Researcher: The starting design is a nanobody against subunit IIB of a Spiroplasma PTS fructose transporter.

Target: MYERFFKKTKNIIAITACPVGVAHTYIAQDKLEIAAKNLGYNIKVESHGSIGIKGSFTATDIANADLVIIAVSAGVADLKLERFNNKPLYKKHIP

Starting nanobody: QVQLVESGGGLVQAGGSLRLSCAASGIDIDDYVMAWYRQDPGKQRALVARIDIGGPTDYDDSVKGRFTISRDNAKNTVHLQMNSLKPEDTAVYYCNAVSFFGDDDYWGQGTQVTVSS

The predicted pose of the binder on its target:
């Protein structure tokens, strides 16, 4: 068993979004949460699916975030990314 | 086939510096959380430094201010600059790549760093 953790826990926020496939959104969320757990991170995921937005970020969530991950499929509309202007951000296309 | 190949280890006197490199092939390190671990004989590997997707870095308290992790995405390489080395830094150093978007967890074979007092 490797020690993968630092004493100070990093806070990650992530958006998952797929305009067509609800399952792809939740698969992406699950993978992010598993990876975060394995790396010792806290994570909150805002999921944009056909039934709406789940897990909307509060202003406090955004303020405390050390990193923003945008995991979205092609064709996704604006996700109000201006709320993350002062945060490290990584965008990944998902299938 | 994924390979991580560490280099730059060796013998150095206390107070000296070394620069470790980890050359990756078969993956794009931009998509990976890259890290350096070290292992003392008879102990588990311990996280030394990490550089996340998107760029944020973290360090173990024992190396803060002395070690710097960096990545060069164009060369697909990660570095660990180790300054003000101490005998306690003696270990095998391993490069690690973890996918945030999959199940991948890759390791190099390690490079020995030995700091003489």
């Amino acid at each position: 068993m490797y020690e993968r953790f630092f004493k100070k826990t990093k806070n990650i926020i992530a958006i998952t979004a797929c305009p067509v496939g609800v399952a792809h959104t939740y698969i992406a969320q699950d993978k992010l949460e598993i990876a975060a757990k394995n790396l010792g991170y806290n994570i909150k995921v805002e999921s944009h699916g056909s039934i709406g937005i789940k897990g909307s970020f509060t202003a406090t969530d955004i303020a405390n975030a050390d990193l923003v991950i945008i995991a979205v499929s092609a064709g996704v509309a604006d996700l109000k990314l201006e709320r993350f202007n002062n945060k490290p951000l990584y965008k990944k296309h998902i299938p | 086939q994924v390979q991580l190949v560490e280099s730059g280890g060796g013998l150095v006197q206390a107070g000296g510096s070394l620069r470790l490199s980890c050359a990756a092939s078969g993956i794009d390190i931009d998509d990976y959380v890259m890290a350096w671990y070290r292992q003392d004989p008879g102990k588990q590997r311990a996280l030394v430094a990490r550089i996340d997707i998107g760029g944020p870095t973290d360090y173990d308290d024992s190396v803060k201010g002395r070690f710097t992790i960096s990545r060069d995405n164009a060369k697909n390489t990660v570095h660990l600059q180790m300054n003000s080395l101490k005998p306690e830094d003696t270990a095998v150093y391993y490069c690690n790549a973890v996918s945030f978007f999959g199940d991948d967890d890759y390791w190099g074979q390690g490079t020995q760093v030995t700091v003489s007092s």

How does it sit?

Modeller: All structures and outcomes here are computed, not measured. Numbering is sequential along each chain, not by an antibody scheme. The nanobody's framework lies along the target's N-terminal loop, M1 to K7. CDR2 meets target K10, Y41 and nearby strands, while CDR1 reaches Y90 and K92. In CDR3, binder F100 and F101 rest against a largely hydrophobic helix-and-strand surface. This design is our first reference.

Researcher: Is complex formation favoured or disfavoured by D52F?

Modeller: Strongly disfavoured, the prediction says. In CDR2, D52 forms a salt bridge with target K10 and a hydrogen bond with Y41. Phenylalanine's side chain can make neither, which may be why no reliable binding arrangement emerges.

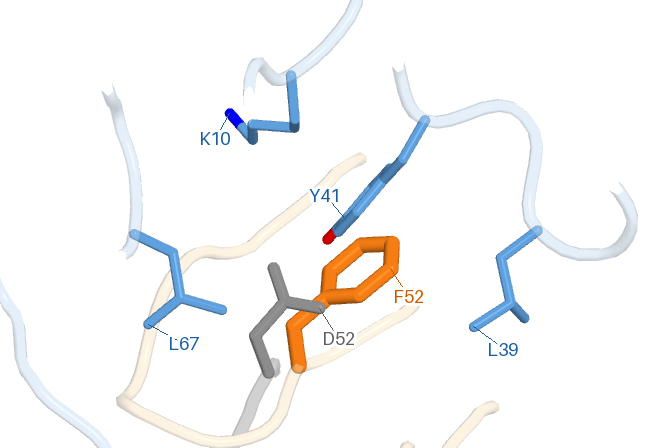
D52F beside target K10, L39, Y41 and L67, with the old side chain gray, the new one orange and target residues blue. Only one of the repeated predictions is pictured each time, with dashes for its possible hydrogen bonds; the discussion ignores those that don't recur across predictions.

Researcher: Does D105N reduce affinity?

Modeller: Yes, predicted affinity falls sharply. This CDR3 aspartate pairs with target R4, and with asparagine the binder's placement becomes uncertain. The shape is similar, so the missing charge probably matters.

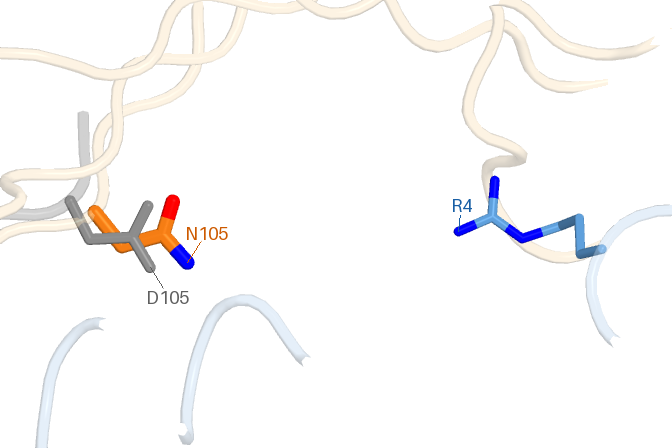
D105N with target R4.

Researcher: Is the R50H variant a stronger or weaker binder than the reference?

Modeller: Much weaker, as modelled. From CDR2, R50 hydrogen-bonds to the target backbone at R4 and L39, bonds to Y41, and lies against F6 and Y41. Histidine is likely too short to span these partners, and no convincing complex results.

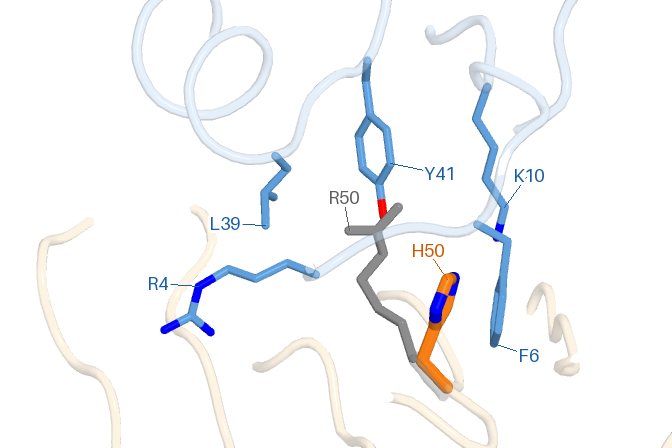
R50H amid target R4, F6, K10, L39 and Y41.

Researcher: How's binding affected by D30I/F100W?

Modeller: Positively, in the prediction, so this becomes the reference. Tryptophan keeps F100's contacts with target L32, A35, A36, L39, Y41 and I69 and adds I12, plausibly filling the hydrophobic pocket better. In CDR1, position 30 loses its backbone hydrogen bond to target Y90, and the framework's backbone bonds to target E3 also go. The mutations arrive together, so neither earns sole credit.

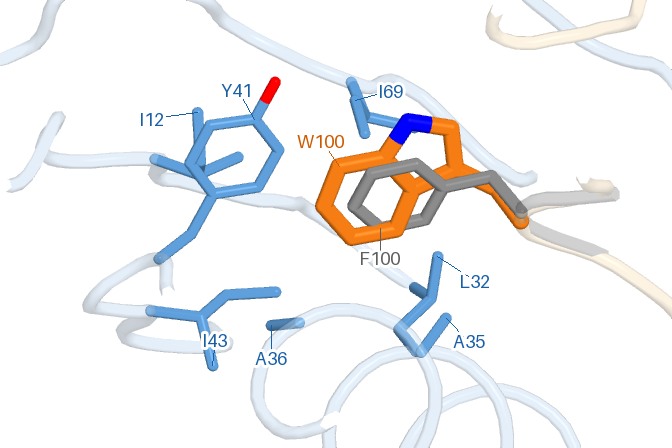
F100W among target I12, L32, A35, A36, Y41, I43 and I69.

Researcher: Does I53D favour or disfavour the complex?

Modeller: It is predicted to disfavour it heavily. I53 in CDR2 rests on target I69 and Y90, whereas the variant has no dependable placement. Burying a charge against that greasy patch is probably costly.

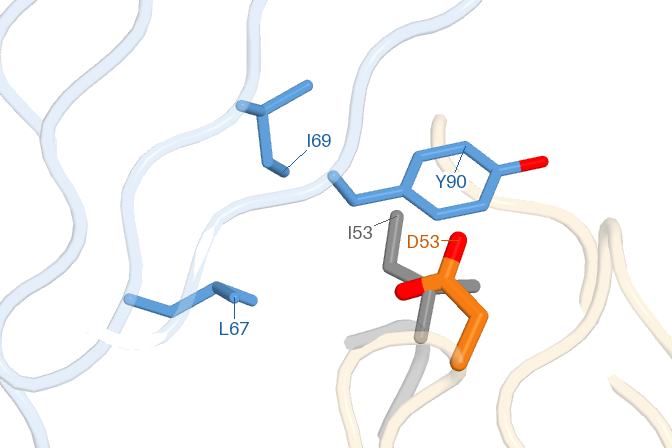
I53D laid onto the earlier design's pose, near target L67, I69 and Y90.

Researcher: Does D31L lower affinity?

Modeller: Yes, computed affinity drops steeply. D31 in CDR1 hydrogen-bonds to target Y90. Leucine's side chain cannot, which may explain why no clear pose is found.

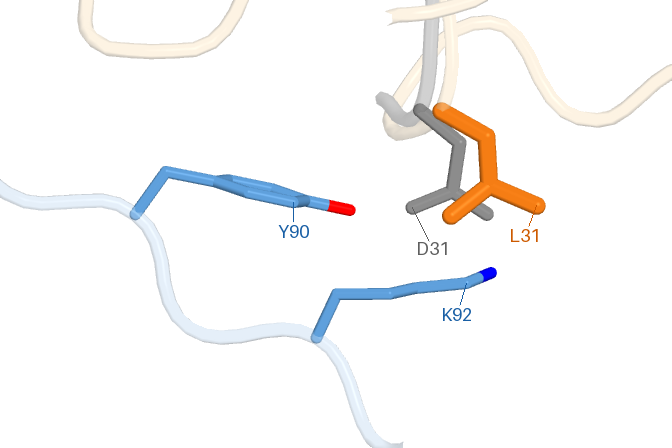
D31L laid onto the earlier design's pose, near target Y90 and K92.

Researcher: Is P56R stronger or weaker than the reference?

Modeller: Far weaker, by prediction, with no trustworthy pose. The compact CDR2 proline sits against target L67 and P88. A long, charged arginine may suit neither that patch nor the loop's shape.

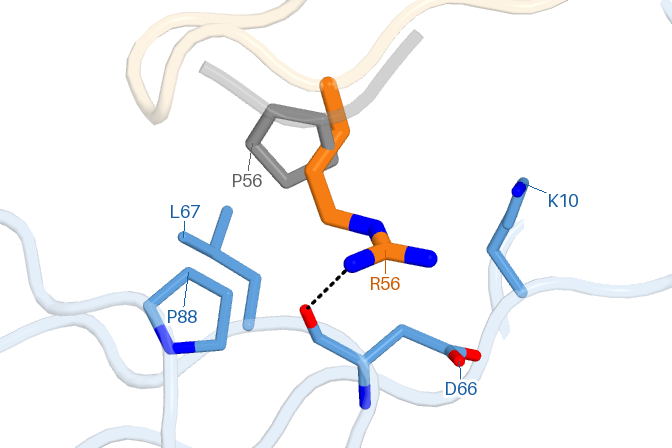
P56R near target K10, D66, L67 and P88.

Researcher: What does S99N/F101L do to binding?

Modeller: It weakens it in the model. In CDR3, position 99 only grazes target A35 either way. Leucine keeps F101's contacts with target L32, A71 and K92 and adds A28, but binder R50 loses its hold on target R4 and F6. That loosening might contribute, though I can't separate the mutations.

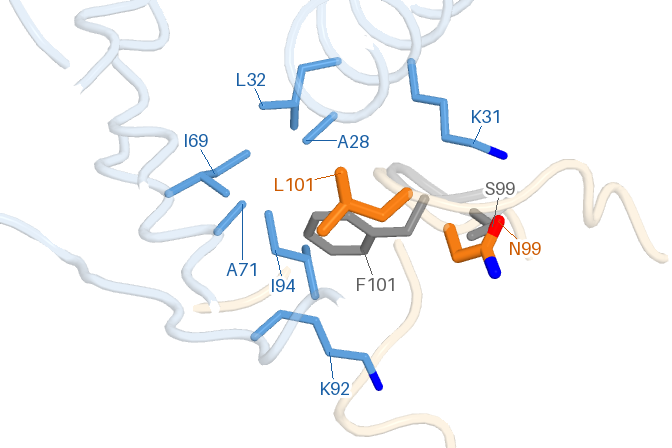
S99N/F101L with target A28, K31, L32, A71 and K92.

Researcher: Is complex formation favoured or disfavoured by D31P?

Modeller: Strongly disfavoured, with no credible predicted pose. Like leucine, proline cannot supply aspartate's hydrogen bond to target Y90, and it may also constrain CDR1.

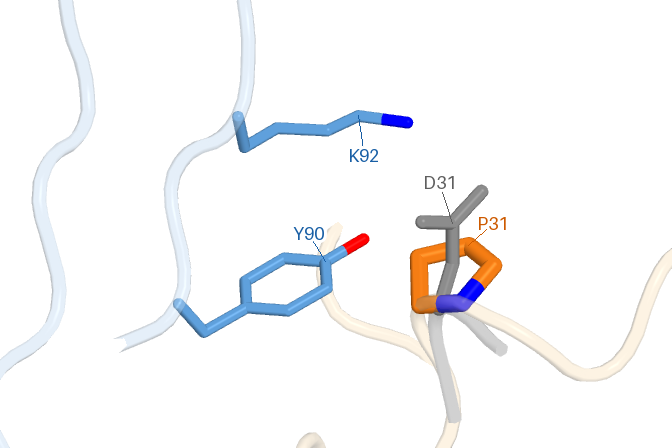
D31P laid onto the earlier design's pose, near target Y90 and K92.

Researcher: Does D105V reduce affinity?

Modeller: Yes, predicted affinity decreases. The salt bridge to target R4 disappears and valine finds no lasting partner, while framework L47 loses target R4 and F6. Both neutral replacements suggest that the charge counts, though the contacts don't explain why valine costs less than asparagine.

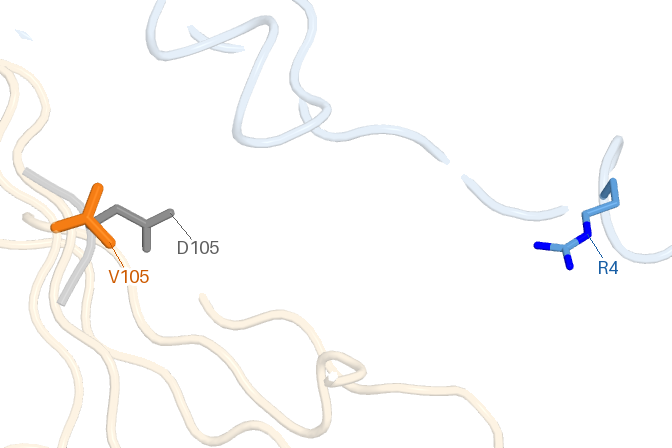
D105V with target R4.

Researcher: Is I30V/F101Y a stronger or weaker binder than the reference?

Modeller: Weaker, as computed. Position 30 still just brushes target Y90. Tyrosine leaves F101's partners, target L32, A71 and K92, for A28, K31 and I94. Its hydroxyl may push the ring out of place, but that mutation isn't tested alone.

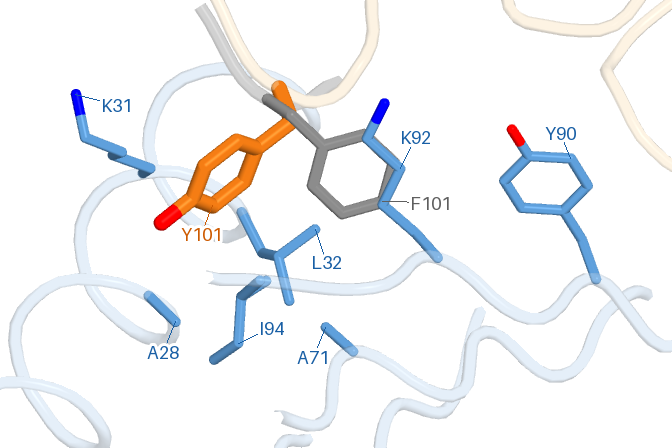
F101Y among target A28, K31, L32, A71, K92 and I94.

Researcher: How's binding affected by I30D/T57K?

Modeller: Predicted binding improves, making this the reference, with W100 kept and the original D30 restored. Position 30 hardly meets target Y90 before or after, and the same goes for CDR2 position 57 and target K10. The contacts don't explain the gain.

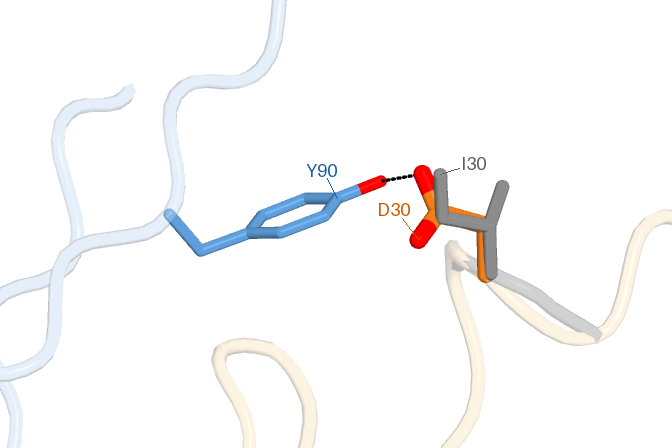
I30D with target Y90.

Researcher: Does R50K/N96Y favour or disfavour the complex?

Modeller: The prediction strongly disfavours it. Lysine keeps the charge and the bond to target Y41, but loses F6 and the backbone bonds to R4 and L39. At the base of CDR3, position 96 swaps a glancing contact with target R4 for one with M1. I suspect the loss of arginine's branched hydrogen-bonding head, although tyrosine could contribute.

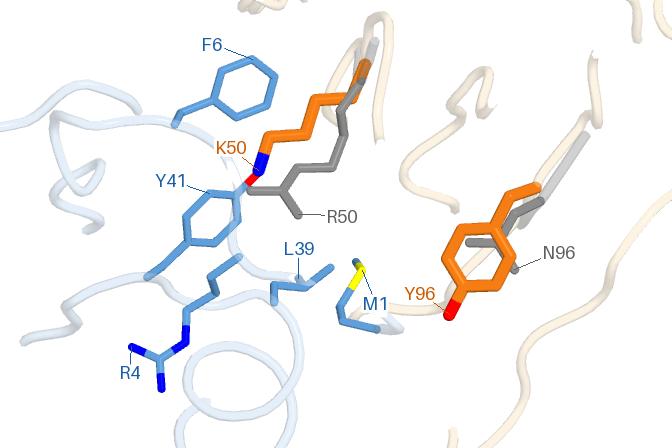
R50K/N96Y with target M1, R4, F6, L39 and Y41.

Researcher: Does R50Y/P56D lower affinity?

Modeller: Yes, expected affinity falls greatly, and the binder's position is unresolved. The variant removes both R50's hydrogen-bonding head and the proline lying on target L67 and P88. Either loss could be enough.

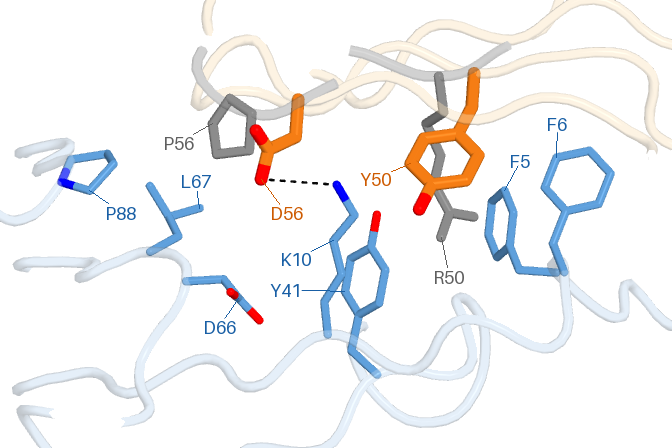
R50Y/P56D near target F6, K10, Y41, D66, L67 and P88.

Researcher: Is I53V stronger or weaker than the reference?

Modeller: Stronger, in the prediction, and it becomes the reference. Valine keeps target Y90 but gives up I69. Meanwhile binder R50 gains packing against target L39, and F101 gains a backbone hydrogen bond to target K31. A smaller residue that, unlike aspartate, stays hydrophobic may let the neighbouring loops settle.

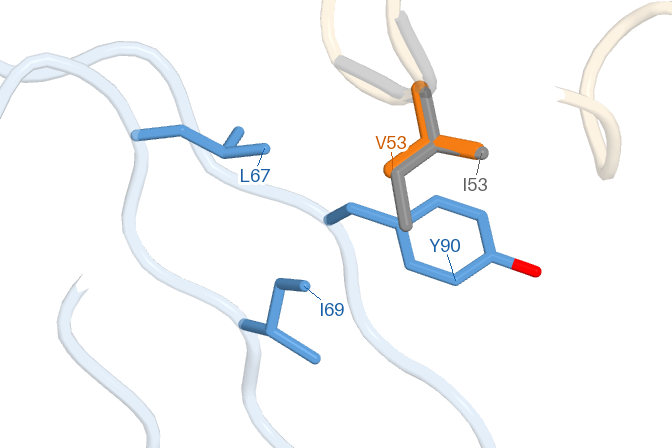
I53V near target L67, I69 and Y90.

Researcher: What does R50M do to binding?

Modeller: It weakens modelled binding severely. Methionine still leans on target Y41, but loses all of arginine's hydrogen bonds and its packing on F6 and L39. A long side chain alone is apparently insufficient.

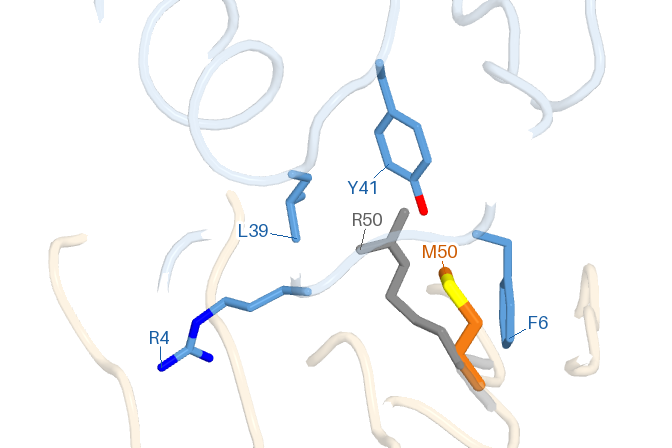
R50M with target R4, F6, L39 and Y41.

Researcher: Is complex formation favoured or disfavoured by K57A?

Modeller: Disfavoured, as computed. In the current reference, K57's backbone hydrogen-bonds to target K10, which alanine scarcely reaches. Binder L47 also loses target F5, and F101 loses I69. Since alanine has the same backbone groups, lysine may help indirectly by positioning CDR2.

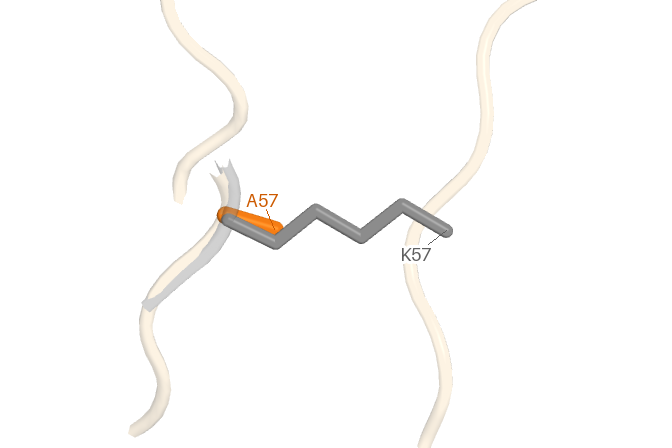
K57A, with no target residue close enough to be drawn.

Researcher: Which design comes out best?

Modeller: The one carrying I53V/T57K/F100W. It is predicted to bind far better than the start, with a confidently modelled interface.

Final nanobody: QVQLVESGGGLVQAGGSLRLSCAASGIDIDDYVMAWYRQDPGKQRALVARIDVGGPKDYDDSVKGRFTISRDNAKNTVHLQMNSLKPEDTAVYYCNAVSWFGDDDYWGQGTQVTVSS

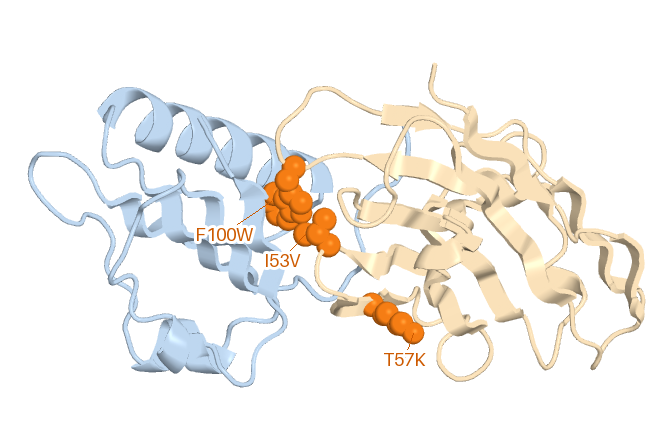
The final complex, with the target pale blue, the binder pale orange and side chains that differ from the start as orange spheres.

Researcher: What does this target want from a binder?

Modeller: The predictions favour specific polar anchors around a hydrophobic centre. Binder position 50 suits arginine, which ties together target R4, L39 and Y41. Aspartates suit positions 31, 52 and 105, facing target Y90, Y41 and R4 respectively.

The favoured hydrophobic set is tryptophan at 100 in the pocket around target L32 and I69, phenylalanine at 101, valine at 53 against target Y90, and proline at 56 against target L67 and P88. The choices at 100 and 101 rest on paired mutations, so they are less certain. At 57, lysine is preferred to alanine. The framework contacts along the target's N-terminal loop are present in the best design but were never mutated.

The predictions argue against replacing R50, even with lysine, neutralising those aspartates, or putting charge at 53 or 56.